The target is a MarR family transcriptional regulator from Thomasclavelia, possibly a single domain of it: MTDFINKISILIVRILIIGGKMANSLYYLLFKTAHTQRKKNIPFLKELNLAPGQPKVLRYLYEQKRECLQKDITKGCDIEPATVSIMLNKLESNGFIKRNYSEENKRNVYIQLTELGKITFLKWQAYLDEREDITLRDFSKEERKQFINYLERLYDALLKEE

The starting binder is a nanobody: QVQLQESGGGLVQPGGSLRLSCAASGFTFSGKYMNWVRQAPEKGLEWVSAISGNSEYIYYKDSVKGRFTVSRDNAKNTLYLQMNSLKPEDAAQYYCAKFNMRKLGGFDYRGQGTQVTVSS

Here is the predicted structure of the unmutated complex.
Amino acid sequence: MTDFINKISILIVRILIIGGKMANSLYYLLFKTAHTQRKKNIPFLKELNLAPGQPKVLRYLYEQKRECLQKDITKGCDIEPATVSIMLNKLESNGFIKRNYSEENKRNVYIQLTELGKITFLKWQAYLDEREDITLRDFSKEERKQFINYLERLYDALLKEE
Amino acid sequence: QVQLQESGGGLVQPGGSLRLSCAASGFTFSGKYMNWVRQAPEKGLEWVSAISGNSEYIYYKDSVKGRFTVSRDNAKNTLYLQMNSLKPEDAAQYYCAKFNMRKLGGFDYRGQGTQVTVSS
């Protein structure tokens, strides 16, 4: 018994020494990659007067092509109502959105991108797309397409889990 | 260096059409968002349209949606703006422009522009 335990211990030490580094799991790689990307983008967000998370709201408003209620943004962006309220106040203060009262629905308050908000969102999108070309410069067009396909399939699989 | 040269402006009647072109050089055109902007005598620079490097994303100012069509030919390094149903308020000097990624607000590069005049 003691001899068997010693052999297993020696084998474990040899595996650790030979490897030198542990293999990254998919979970750890996704986390590190996303975290690093966000950190690299923070200086440009500051240049645009945006905080992390705010581009997600601007994208949502742009894609809806119409005015939105705050509850639509909360639901569509998967962000808590209090957090959305704080975000909208800051975006309005910076001139990226405006609040409008609905003629149709009494005193409902609708959220709409301003021209500055649209341009700021477009500049953010251009930055991301142009940075992607730099980051993926060593990937072929075929490799980039397959990588996106794998990520989409992973995302769909996660969504189906309940 | 980045060079942008607009052409295709002219005089048209209300309801008429024009097609603007922008020849680009000095940068990797196919990978960059391109913009059309305009300036009327009494107004500042006004954004009109944007198109992504591969044309996958296209954006318009609300007042021109349905009347203007932006496009690009990456093989020819050329940006286009098809303007239909022109109105007097569309009269302006039109520029193609590239975003300045180093500072907030504004277009880093634009050409000399081309004049669009709309009169009856």
């Amino acid at each position: 018994m003691t001899d068997f335990i010693n052999k297993i211990s020696i084998l474990i030490v040899r595996i650790l020494i030979i490897g030198g580094k542990m293999a990254n799991s998919l979970y750890y790689l996704l986390f590190k990659t996303a975290h690093t990307q966000r950190k690299k983008n923070i200086p440009f967000l500051k240049e645009l007067n945006l905080a992390p998370g705010q581009p997600k709201v601007l994208r949502y408003l742009y894609e809806q092509k119409r005015e939105c209620l705050q509850k639509d943004i909360t639901k569509g962006c998967d962000i808590e109502p209090a957090t959305v309220s704080i975000m909208l106040n800051k975006l309005e203060s910076n001139g990226f959105i405006k609040r409008n009262y609905s003629e149709e629905n009494k005193r409902n308050v609708y959220i709409q991108l301003t021209e500055l908000g649209k341009i700021t969102f477009l500049k953010w999108q251009a930055y991301l797309d142009e940075r992607e070309d730099i980051t993926l410069r060593d990937f072929s067009k075929e490799e980039r397409k397959q990588f996106i396909n794998y990520l989409e399939r992973l995302y769909d699989a996660l969504l189906k889990e309940e | 260096q980045v060079q942008l040269q607009e052409s295709g402006g002219g005089l048209v009647q209300p309801g008429g059409s024009l097609r603007l072109s922008c020849a680009a050089s000095g940068f990797t055109f196919s990978g960059k968002y391109m913009n059309w902007v305009r300036q009327a005598p009494e107004k500042g620079l006004e954004w009109v349209s944007a198109i992504s490097g591969n044309s996958e994303y296209i954006y318009y100012k609300d007042s021109v949606k349905g009347r203007f069509t932006v496009s690009r030919d990456n093989a020819k390094n050329t940006l286009y703006l098809q303007m239909n149903s022109l109105k007097p308020e569309d009269a302006a000097q039109y520029y193609c422009a590239k975003f300045n990624m180093r500072k907030l607000g504004g277009f880093d590069y634009r050409g000399q522009g081309t004049q669009v005049t709309v009169s009856s």

The site is mostly helical, with nonpolar target residues such as F44, L48, I119, L122 and A126 alongside K123, Q125 and the acidic D129, E130 and D133. At the start, the binder's CDR1 sets K32 against target E130 and Y33 against Q125 and A126. Binder W47, in the framework, meets I119, while Y59 in CDR2 meets Y62 and L122. CDR3 supplies nonpolar contacts through F99, M101 and L104, along with backbone hydrogen bonds to target K123. Numbering is sequential along each chain and follows no antibody scheme.

All structures and binding effects here are computed predictions, not experimental measurements. Each variant is compared with the parent sequence, meaning the best design so far.

Up, down or flat: how does Y33V, in the binder's CDR1, affect binding?

Prediction: Far down. The tyrosine rests against target Q125 and A126, but with valine the binder has no reliably modelled position. A short, branched side chain probably cannot cover the stretch of helix that the ring does.

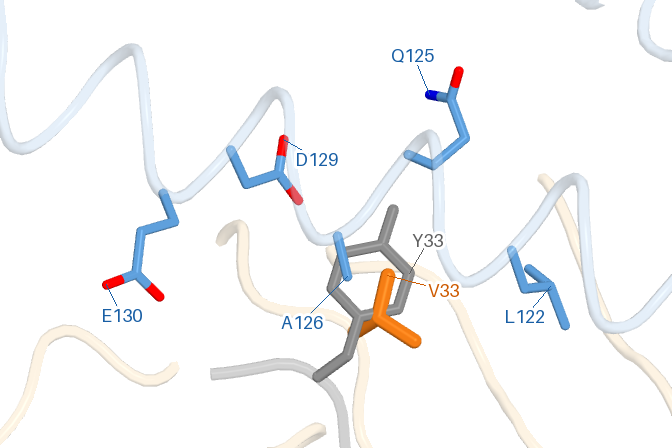
Y33V, with the old side chain in gray, the new one in orange, and target L122, Q125, A126, D129 and E130 in blue. Only one of the repeated predictions is pictured each time, with dashes for its possible hydrogen bonds; only those that persist from model to model count as bonds in the text.

Should N100D, in CDR3, be considered a downgrade from the parent sequence?

Prediction: No, an upgrade. Aspartate keeps the backbone hydrogen bond that asparagine makes to target K123, and binder G106 gains one to the same residue. The negative charge may suit the lysine's surroundings or help settle the loop, though no salt bridge appears. N100D is carried forward.

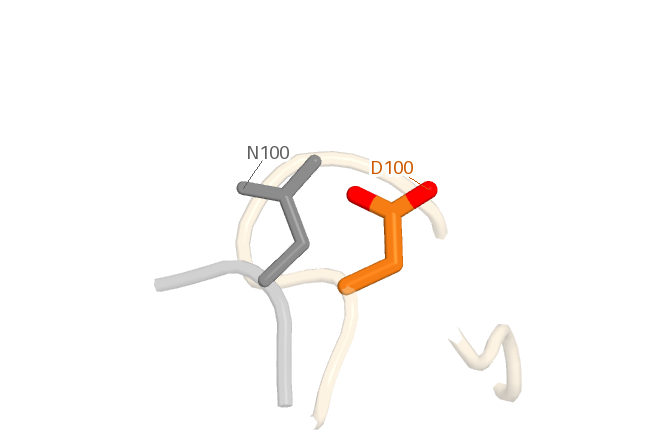
N100D, with no target residue near enough to be drawn.

Could M101K, the next position along CDR3, give the binder a tighter hold on the target?

Prediction: No, the hold stays similar. Methionine lies against target F44 and A126, whereas lysine finds no lasting partner, and the bond from binder G106 to K123 disappears. These contacts seem dispensable, which cautions against crediting the G106 bond alone for the effect of N100D. The parent sequence keeps M101.

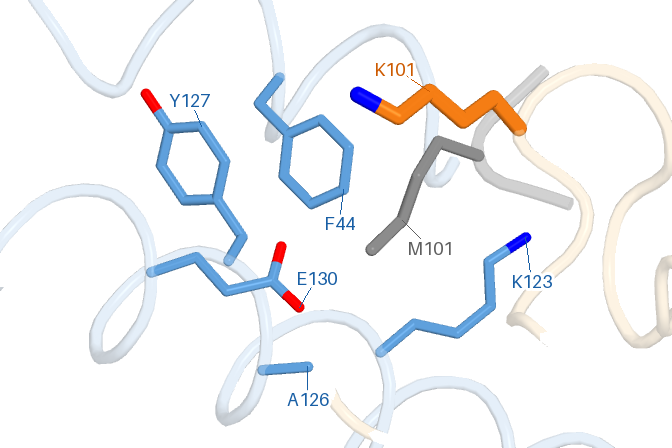
M101K beside target F44, K123, A126, Y127 and E130.

Which direction does binding move with F99L, also in CDR3?

Prediction: Downward. Phenylalanine spans target L122, K123 and A126, while leucine reaches only K123. Binder G106 again loses its bond, but M101K tolerates that loss, so the likelier cause is the reduced nonpolar coverage of the helix.

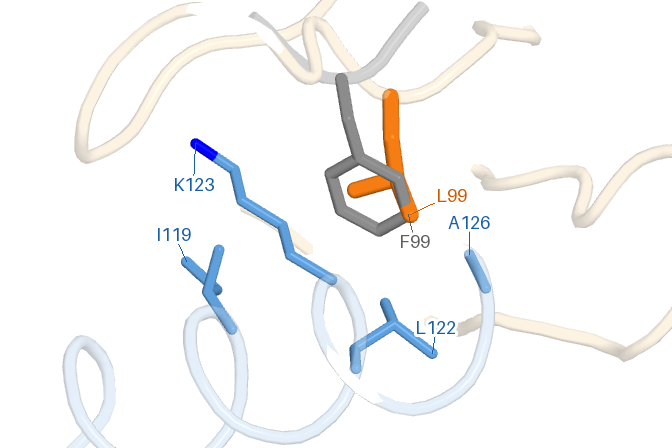
F99L beside target I119, L122, K123 and A126.

Does Y33K send binding up, send it down or leave it flat?

Prediction: Far down. In the parent sequence, which now carries D100, Y33 touches target Q125, A126 and D129 and forms a hydrogen bond with D129. Lysine could in principle pair with that aspartate, yet no dependable complex emerges. A flexible, charged chain appears to be a poor replacement for the ring.

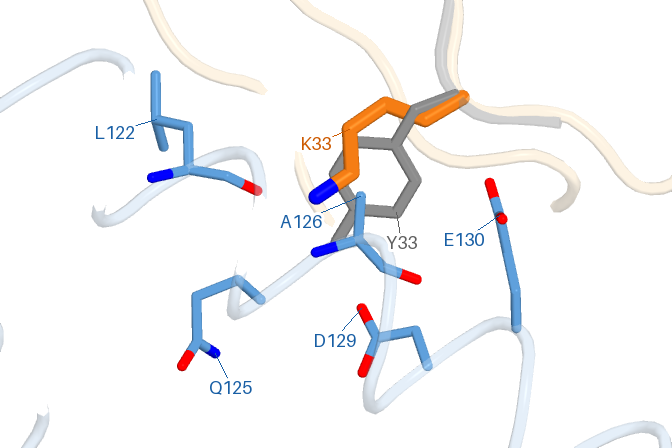
Y33K laid onto the parent's pose, with target L122, Q125, A126, D129 and E130.

Would Y33S count as a downgrade from the parent sequence?

Prediction: Yes, a large downgrade. The binder's placement becomes uncertain. Serine retains a hydroxyl, but presumably holds it too near the backbone to reach target D129, and it offers little surface to Q125 and A126.

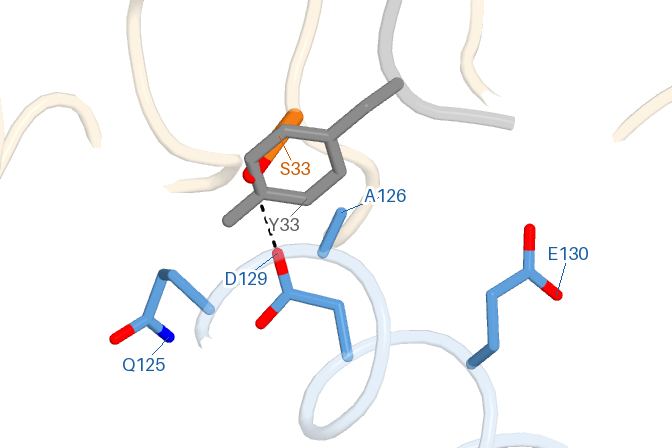
Y33S beside target Q125, A126, D129 and E130.

Could Y33R tighten the binder's hold?

Prediction: No, a much looser hold. Arginine has length, a flat end group and a charge complementary to target D129, but the variant settles into no convincing arrangement. Together with Y33K, this suggests that positive charge cannot make up for tyrosine's fit against the helix.

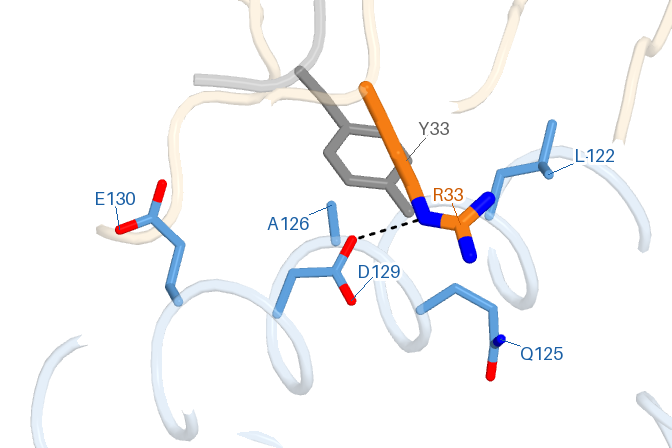
Y33R beside target L122, Q125, A126, D129 and E130.

Which way does binding move with the opposite charge, Y33E?

Prediction: Steeply downward. There is again no trustworthy structure from which to read new contacts. Glutamate might be repelled by target D129 and E130, but since neutral and positive replacements also fare badly, losing tyrosine is the simpler explanation.

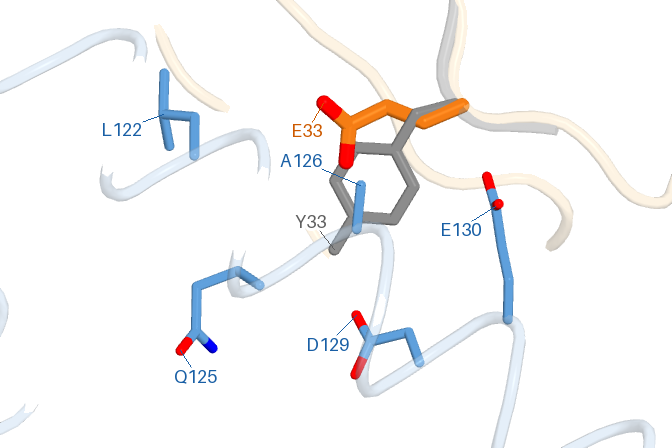
Y33E laid onto the parent's pose, with target L122, Q125, A126, D129 and E130.

Up, down or flat: what does Y33F do to binding?

Prediction: Far down. Phenylalanine keeps the ring and lacks only the hydroxyl, yet even this variant cannot be placed with confidence. That points to the hydroxyl, and probably its hydrogen bond to target D129, as an important part of what Y33 provides.

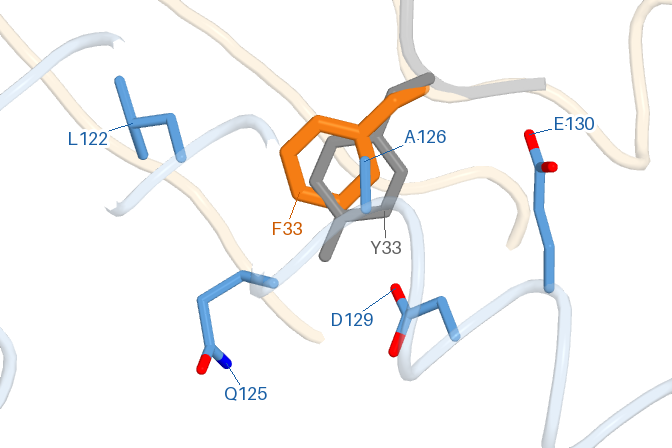
Y33F beside target L122, Q125, A126, D129 and E130.

Is G53H, in CDR2, a downgrade from the parent sequence?

Prediction: No, an upgrade. Glycine makes no consistent contact with the target, whereas histidine lies against D129 and D133 and forms a hydrogen bond with D133. A polar ring that can donate hydrogen bonds plausibly suits this acidic surface, and it extends the interface along the helix. G53H joins N100D in the parent sequence.

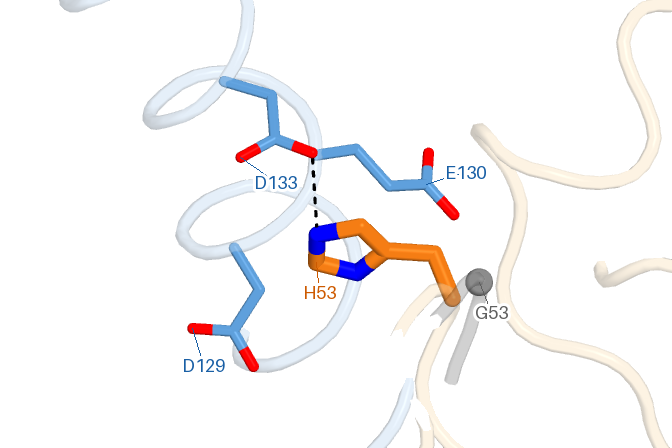
G53H beside target D129, E130 and D133.

With H53 in place, could Y33L give a tighter hold?

Prediction: No, a much looser hold. Tyrosine here contacts target A126 and D129, with a hydrogen bond to D129 and a backbone hydrogen bond to E130. Leucine touches L122 and A126, makes neither bond, and the binder shifts. Binder H53 loses its contact with D133, and G106 its bond to K123.

In the shifted position, binder Y57 bonds to target R59 and leans on target Y62, which also gains a backbone hydrogen bond with binder I58. These new contacts apparently do not compensate for those lost.

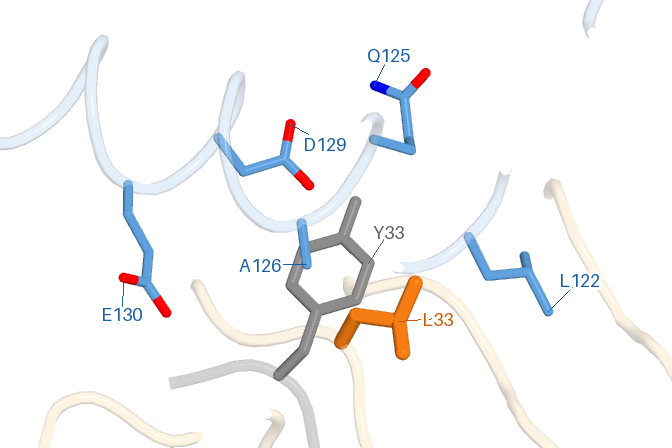
Y33L beside target L122, Q125, A126, D129 and E130.

Which direction does binding move when Y33F is made in this H53-bearing parent sequence?

Prediction: Downward. Phenylalanine sits against target Q125, A126 and D129 and preserves the backbone bond to E130, but the side-chain bond to D129 is gone. Binder H53 picks up hydrogen bonding to D129, which may explain why the predicted penalty is milder than before. The same substitution can cost different amounts in different backgrounds, though tyrosine is preferred in both.

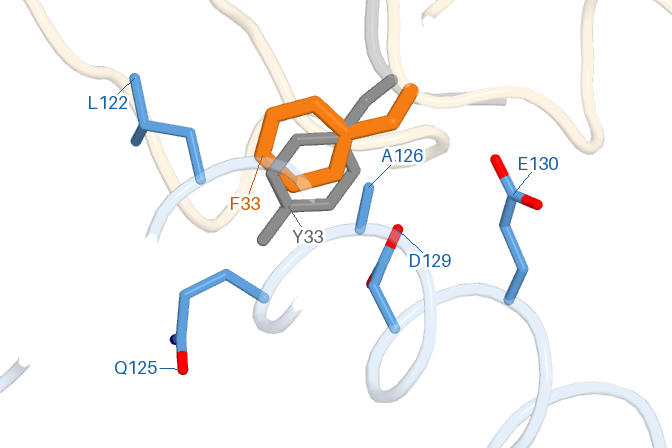
Y33F in the H53 background, beside target L122, Q125, A126, D129 and E130.

Is binding up, down or flat with G31S, in CDR1?

Prediction: Flat. Glycine and serine each only graze target E130. The added hydroxyl seems to find nothing useful to do at this edge of the interface, and the parent sequence keeps G31.

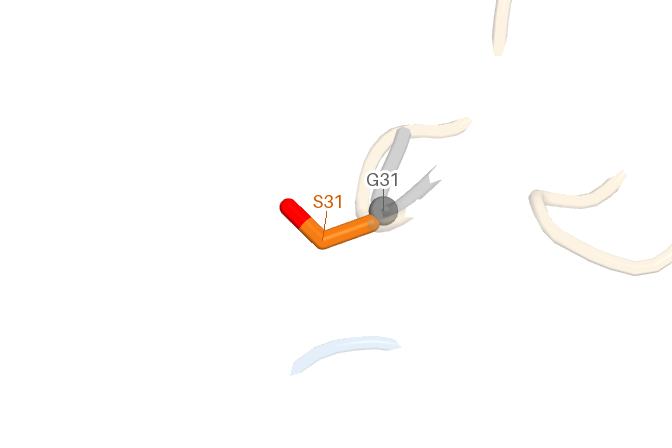
G31S, with no target residue close enough to appear.

Should Y33V be considered a downgrade now that the parent sequence has both D100 and H53?

Prediction: Yes, a large downgrade. As in the starting design, valine leaves the binder without a well-defined position. The two retained substitutions evidently cannot cover for the loss of tyrosine's ring against target A126 and its bond to D129.

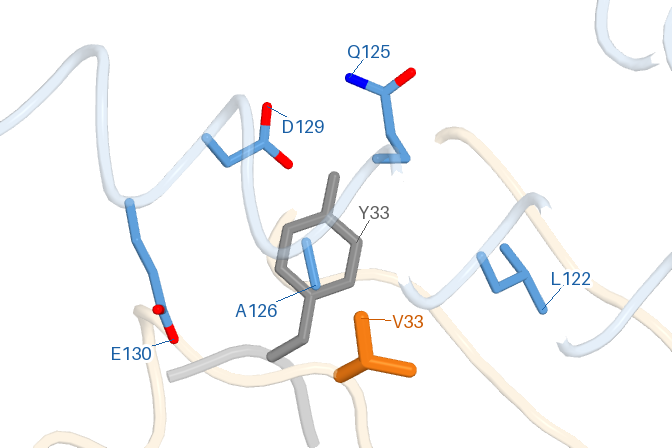
Y33V in the D100 and H53 background, beside target L122, Q125, A126, D129 and E130.

Could F99V, in CDR3, strengthen the hold on the target?

Prediction: No, a far looser hold. Phenylalanine covers target L122, K123 and A126, while the valine variant yields no credible docked structure. Leucine's plain loss and the smaller valine's large one suggest that this position needs a broad side chain as well as a nonpolar one.

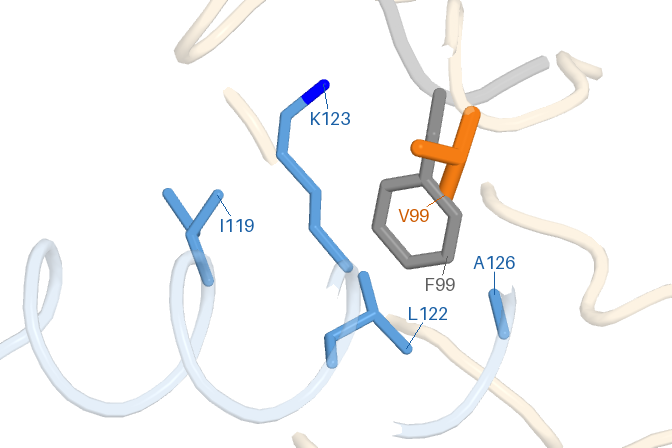
F99V beside target I119, L122, K123 and A126.

Which way does binding move with Y57R, in CDR2?

Prediction: Upward. Tyrosine simply rests against target D129. Arginine contacts both Q125 and D129 and forms a salt bridge with D129, while binder Y33 regains its contact with Q125. Positive charge probably helps here because it engages the acidic patch while leaving Y33 and its hydrogen bond intact. Y57R is carried forward.

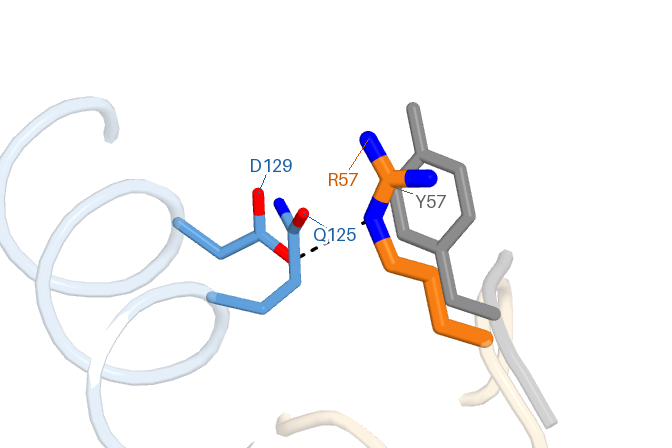
Y57R beside target Q125 and D129.

The best design overall is G53H+Y57R+N100D, which is predicted to bind far better than the start and has a confidently modelled interface: QVQLQESGGGLVQPGGSLRLSCAASGFTFSGKYMNWVRQAPEKGLEWVSAISHNSERIYYKDSVKGRFTVSRDNAKNTLYLQMNSLKPEDAAQYYCAKFDMRKLGGFDYRGQGTQVTVSS

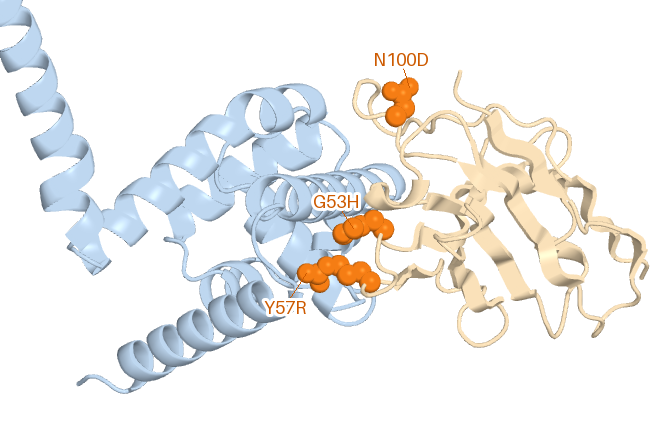
The whole final complex, with the target in pale blue, the binder in pale orange and the side chains from G53H+Y57R+N100D as orange spheres.

What, then, does this target want from a binder? The predictions favor two aromatic side chains against the helix running through target L122, A126 and D129. Binder position 33 calls for tyrosine, apparently for both its ring and its hydroxyl, and position 99 for the broad nonpolar face of phenylalanine. Next to these, the acidic target residues D129 and D133 favor hydrogen-bond donors and positive charge from CDR2, supplied by H53 and R57.

In CDR3, aspartate is favored over asparagine at position 100, within a loop where D100, K103 and G106 make backbone hydrogen bonds to target K123. The final model also pairs binder K32 with target E130 and sets binder W47, Y59, L104 and F107 against largely nonpolar surface, although no variant tests those positions.

The predictions argue against replacing Y33, even with phenylalanine, and against shrinking F99, and they show no benefit from G31S or M101K. They also favor careful placement of charge near D129: the same tyrosine-to-arginine substitution improves predicted binding at position 57 and sharply weakens it at position 33.